# Nanobody variants against a MerR HTH family regulatory protein

The target was a MerR HTH family regulatory protein from Actinomycetes, possibly a single domain of it.

Target sequence: MIRIAGHQYGTAAQIADRLGDDVTPTMVRNWARRSGLARHRTTDNNGRPCVLYPLDQAARIEATTRQATRGRRRRVDVEAVAAA

Starting nanobody, numbered sequentially along the chain: EVQLVESGGGLVQPGGSLRLSCAASGFTLSSFFMSWVRQAPGKGLEWVATIIPDFGTTYYVDSVKGRFTISRDNAKKSLYLQMNSLRAEDTAVYYCARNGSSDSDGNDIEAIDHRGQGTLVTVSS

The two are predicted to dock like this:
Amino acid sequence: MIRIAGHQYGTAAQIADRLGDDVTPTMVRNWARRSGLARHRTTDNNGRPCVLYPLDQAARIEATTRQATRGRRRRVDVEAVAAA
Amino acid sequence: EVQLVESGGGLVQPGGSLRLSCAASGFTLSSFFMSWVRQAPGKGLEWVATIIPDFGTTYYVDSVKGRFTISRDNAKKSLYLQMNSLRAEDTAVYYCARNGSSDSDGNDIEAIDHRGQGTLVTVSS
Repeated sequence: MIRIAGHQYGTAAQIADRLGDDVTPTMVRNWARRSGLARHRTTDNNGRPCVLYPLDQAARIEATTRQATRGRRRRVDVEAVAAA
Repeated sequence: EVQLVESGGGLVQPGGSLRLSCAASGFTLSSFFMSWVRQAPGKGLEWVATIIPDFGTTYYVDSVKGRFTISRDNAKKSLYLQMNSLRAEDTAVYYCARNGSSDSDGNDIEAIDHRGQGTLVTVSS
């Protein structure tokens, strides 16, 4: 994860891991395709292309999806979501 | 080899404007989070602004919001900081910095993998 001004960016796998056991990298990539999650092409420290996603936007999208279907809170994100 | 060379610093009166430039070589500028950081006399490094990859979002420390603008020109391989309404508290050595893309829980300063030698900005009457 890269942190800039309190905003965090990560790969689909890093985002999914932060949001909970029931969140997969495929779900994160689908949010970019269908739900307006921003995606940012960058280069890792080895010079290889990668894509990073904003954690706070992803958390808001996931929370909206969870409220619509299940109404449960994620165990890892209470403070991060509130601070966004 | 990654190189970052800052220029455009100097002496300016309060309320004045200055534009800093950073010539980047050895990497694709648009593919990295790029930052300006500064160090006031006798102080540690302070993060100032970041521009994210692609035509990404910009972020600023609160004390410069509305006054400073970070930008880049990928064709000229250059990063810029336009500084308006300068104040004495903006006096510092300004560094152009490339952020690493690795996982890091540190602050923005700890995520820097390369920086230049800096350019001095002095805001004084």

All structures and binding effects here were computed by a model, and experiments might show otherwise.

## Variant 1: D103S

D103S, in the binder's CDR3, ranked level with the starting design. It replaced a negative charge with a small hydroxyl group, but the model could not reliably place either nanobody on the target. The start remained the running best.

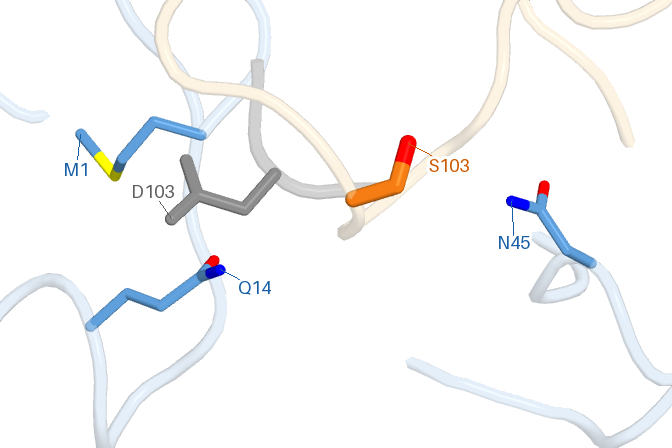
D103S with target M1, Q14 and N45, showing the old side chain in gray, the new one in orange and target residues in blue. These views use one predicted model apiece and draw its polar contacts as dashes; the text follows the consensus of the predictions, so the two can differ.

## Variant 2: I52L

Changing I52 to leucine in CDR2 left predicted binding about the same, and the change was not kept. It moved the branch point of a hydrophobic side chain, and the binding geometry stayed uncertain.

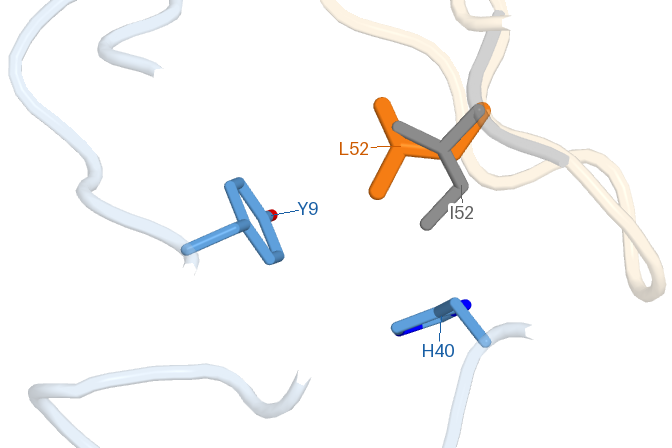
I52L with target Y9 and H40.

## Variant 3: Y59F

Y59F, in CDR2, was predicted to impair binding and was dropped. The ring remained and only its hydroxyl was removed. That suggested a role for the hydroxyl, although neither complex was defined well enough to identify a partner.

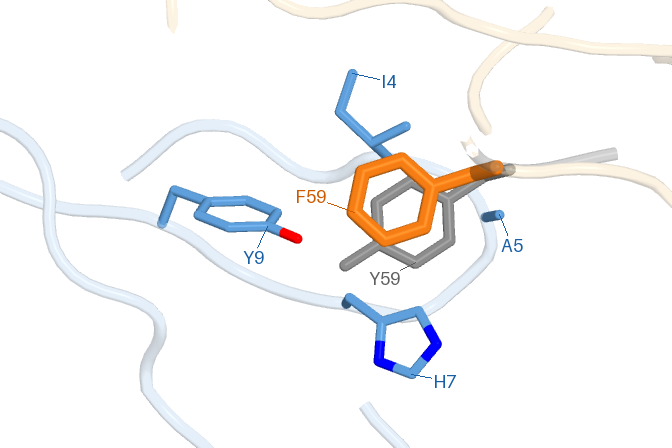
Y59F with target I4, A5, H7 and Y9.

## Variant 4: D105E

The CDR3 change D105E made no appreciable difference to the ranking. Glutamate carried the same charge on a longer side chain, and the nanobody's placement was still unresolved. D105 stayed.

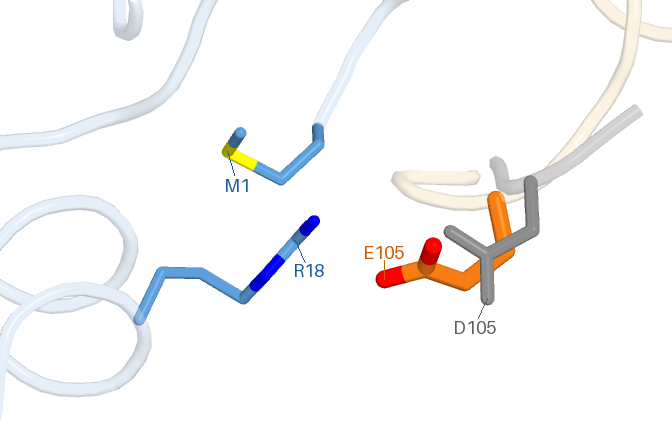
D105E with target M1 and R18.

## Variant 5: S104I

With S104I in CDR3, the nanobody was about as likely to bind as the start, by the model. Trading a small polar residue for a hydrophobic one produced no dependable interface, and serine was retained.

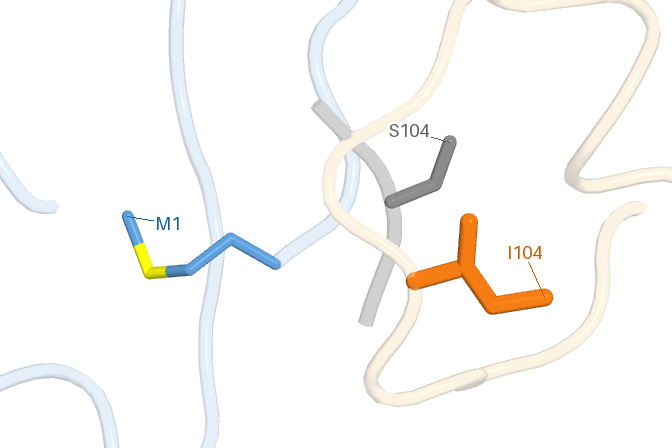
S104I with target M1.

## Variant 6: P53A

P53A ranked worse than the start and was set aside. Proline restricts the backbone, so alanine may have loosened CDR2, but there were no trustworthy contacts to support that reading.

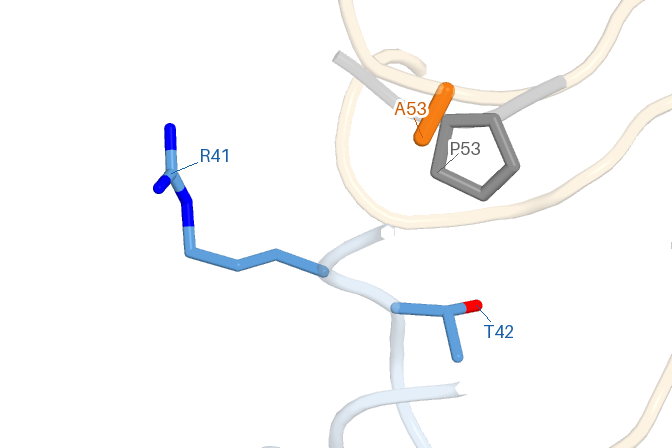
P53A with target R41 and T42.

## Variant 7: F55D

F55D, in CDR2, was predicted to improve binding and became the running best. The model now settled on a binding geometry, in which binder D55 only grazed target H40.

So light a contact did not explain the gain by itself. A small, charged side chain may have suited the polar surroundings of target H40 and R41 better than a bulky hydrophobic ring.

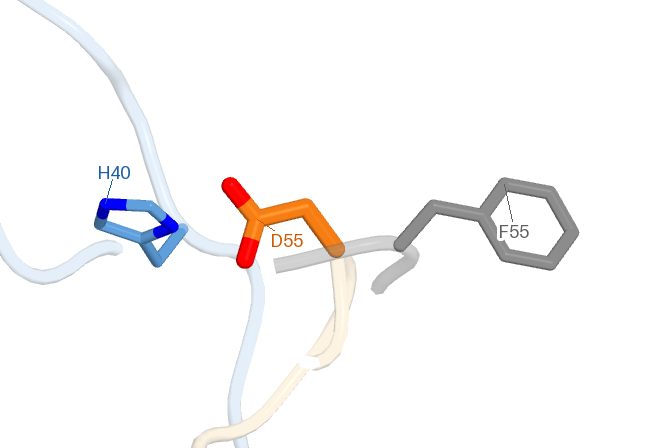
F55D with target H40.

## Variant 8: I52L

Made this time on top of F55D, I52L ranked better and was carried forward. Both isoleucine and leucine rested against target Y9 and H40, so the partners were unchanged. Leucine branches farther from the backbone and may have fitted those rings more comfortably.

The same change had been neutral in the starting design. Such a difference in shape probably mattered only once the loop had a defined place on the target.

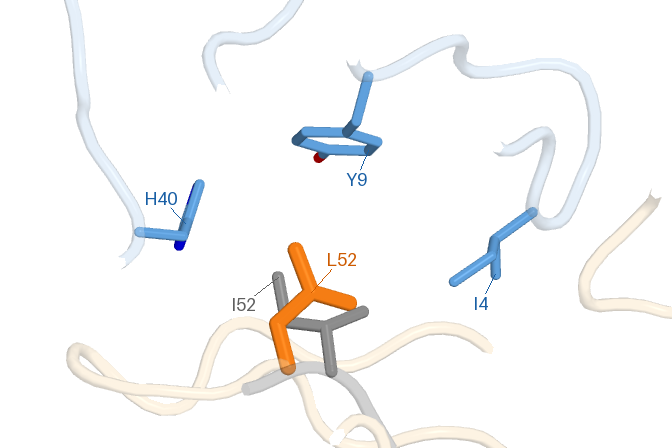
I52L with target I4, Y9 and H40.

## Variant 9: S101Y

S101Y, in CDR3, brought a predicted gain and joined the running best. Serine had hydrogen-bonded to the backbone of target T43 and lain against D44. Tyrosine gave up that bond, kept the D44 contact and reached target M1, I2, T11 and L52. It also hydrogen-bonded to target Q14 and, through its backbone, to N45. Elsewhere, binder D108 gained a backbone-to-backbone hydrogen bond with target R3.

Tyrosine likely suited this mixed surface because it could cover hydrophobic side chains while still serving a polar partner.

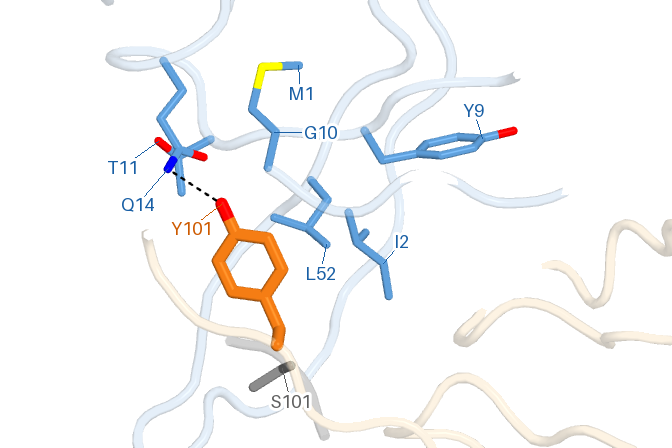
S101Y with target M1, I2, Y9, G10, T11, Q14 and L52.

## Variant 10: N107H

Predicted binding was essentially unchanged by N107H in CDR3, and the running best kept asparagine. Both residues made only glancing contact with target R3, consistent with a position at the edge of the interface.

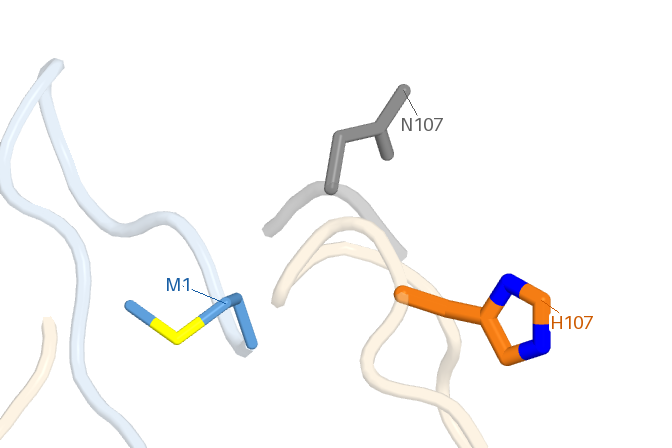
N107H with target M1, the old binder superimposed on the new pose.

## Variant 11: G106T

The variant with G106T in CDR3 was predicted to bind far better and became the running best. Glycine had formed a backbone-to-backbone hydrogen bond with target R3. Threonine kept it and paired with the backbone of target M1 as well. Binder D105 also gained a hydrogen bond to the M1 backbone, while binder Y101 lost its contact with target T11.

Target M1 and R3 lay in a strand. Glycine is very flexible, whereas β-branched threonine favors an extended backbone, so the change plausibly held CDR3 in a shape suited to pairing along that strand.

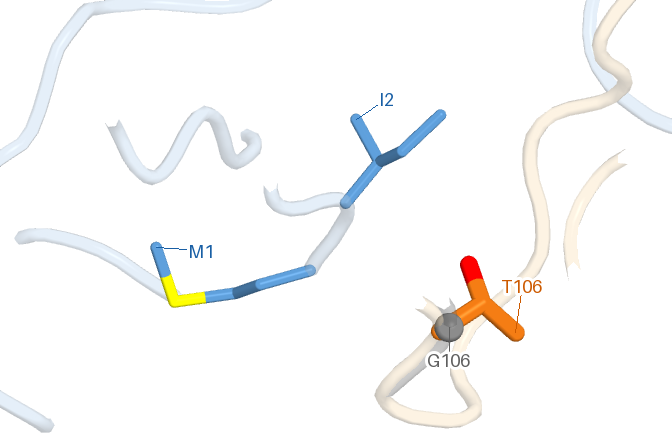
G106T with target M1 and I2.

## Variant 12: T50A

T50A, in CDR2, made the nanobody less likely to bind, by the model, and was not kept. Threonine had sat against target I4, which alanine scarcely reached, and binder Y59 lost its own contact with I4.

Binder F33 picked up target Y9, and binder D108 gained a hydrogen bond to the backbone of target A5. These additions apparently did not make up for the thinner cover over the hydrophobic I4 side chain.

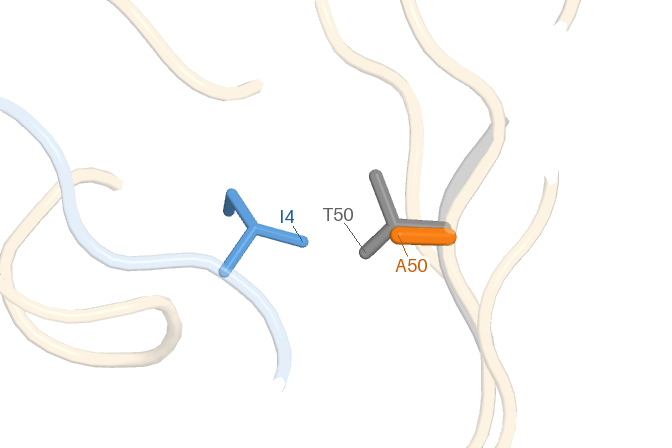
T50A with target I4.

## Variant 13: Y59T

Y59T gave a predicted loss, so tyrosine stayed in CDR2. It had spanned target I4, A5, H7 and Y9 and hydrogen-bonded to Y9, whereas threonine touched only A5. Binder P53 also lost its backbone hydrogen bond to target H40.

New contacts formed from binder F33 to target Y9 and from framework W47 to target I4, but threonine was probably too short to cover this patch.

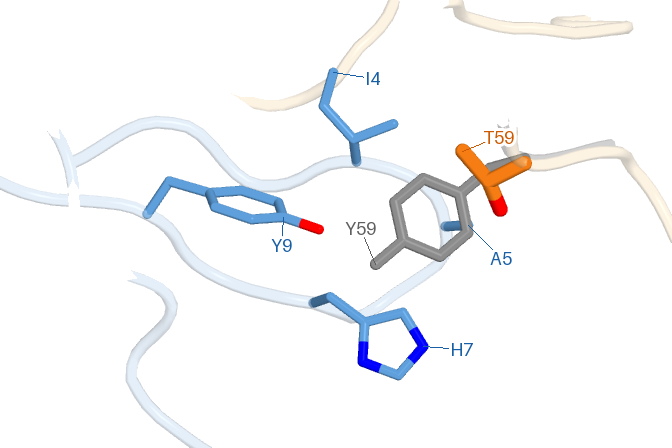
Y59T with target I4, A5, H7 and Y9.

## Variant 14: Y59I

Y59I ranked about even with the running best and was not adopted. Isoleucine retained contact with target I4, H7 and Y9, but lost A5 and the hydrogen bond to Y9. The shifts at binder F33, W47 and P53 matched those in Y59T, pointing to isoleucine's broader hydrophobic contact as the difference between the two.

Hydrophobicity alone could not explain this position, since Y59F had ranked worse. A ring might need its hydroxyl here where an aliphatic side chain does not, or that result might have reflected the poorly defined starting complex.

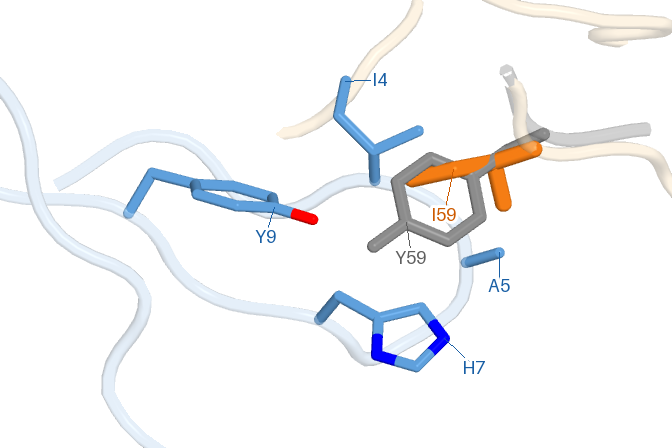
Y59I with target I4, A5, H7 and Y9.

## Variant 15: F32Y

In CDR1, F32Y was predicted to neither improve nor impair binding. Either ring lay against target T43, and the added hydroxyl found no hydrogen-bond partner on the target. Phenylalanine was retained.

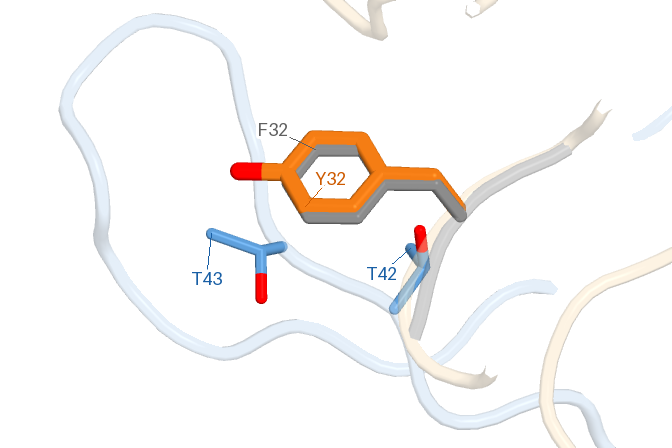
F32Y with target T42 and T43.

## Variant 16: D105E

D105E, now made in the running best, again left the ranking about where it was and was not kept. Both acidic side chains formed a salt bridge with R18 in a target helix. Glutamate exchanged aspartate's hydrogen bond to the backbone of target M1 for a packing contact, while binder S104 gained a backbone-to-backbone bond with M1. With the charge pair preserved, these exchanges may have canceled out.

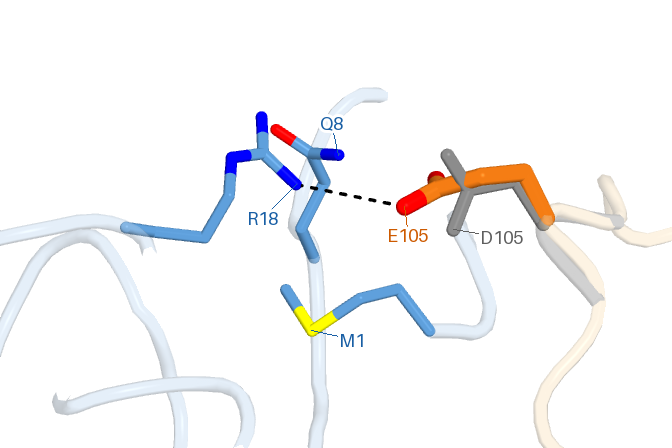
D105E with target M1, Q8 and R18.

## Variant 17: S31Y

The CDR1 variant S31Y was predicted to bind worse and was dropped. Serine and tyrosine made the same hydrogen bonds from their backbones to target T42 and T43, so the contacts did not explain the loss. The larger side chain gained no partner and may have been awkward to accommodate.

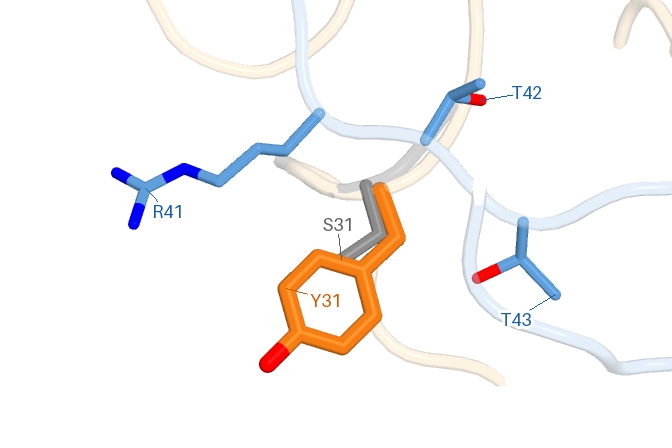
S31Y with target R41, T42 and T43.

## The final design

The best design overall was variant 11, which carried I52L, F55D, S101Y and G106T. It ranked far better than the start, and the model was confident in its interface.

Final sequence: EVQLVESGGGLVQPGGSLRLSCAASGFTLSSFFMSWVRQAPGKGLEWVATILPDDGTTYYVDSVKGRFTISRDNAKKSLYLQMNSLRAEDTAVYYCARNGYSDSDTNDIEAIDHRGQGTLVTVSS

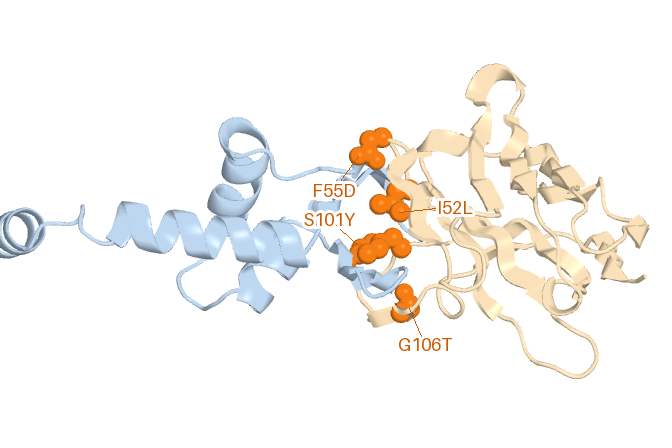
The whole final complex, with the target in pale blue, the binder in pale orange and the side chains that differ from the start as orange spheres.

## What the predictions favored for this target

In CDR3, the predictions favored backbone pairing with the target strand from M1 to R3, through binder T106 and D108, with threonine much preferred to glycine at 106. Tyrosine at 101 combined hydrophobic contact with target M1, I2 and L52 with a hydrogen bond to Q14. Either acidic residue at 105 could pair with target R18.

The patch around target I4 and Y9 appeared to need side chains large enough to cover it: threonine at binder position 50, leucine at 52, and tyrosine or isoleucine at 59. Binder F33, W47 and A111 added hydrophobic contacts. Beside target H40 and R41, aspartate was preferred to phenylalanine at 55. In the final complex it hydrogen-bonded to H40, while binder D54 formed a salt bridge with R41.

The predictions argued against shrinking binder T50 to alanine, replacing Y59 with threonine or phenylalanine, or putting tyrosine at 31, where serine already supplied the backbone bonds to target T42 and T43. They also favored keeping binder P53, although P53A, like Y59F, was tested only before the interface was well defined.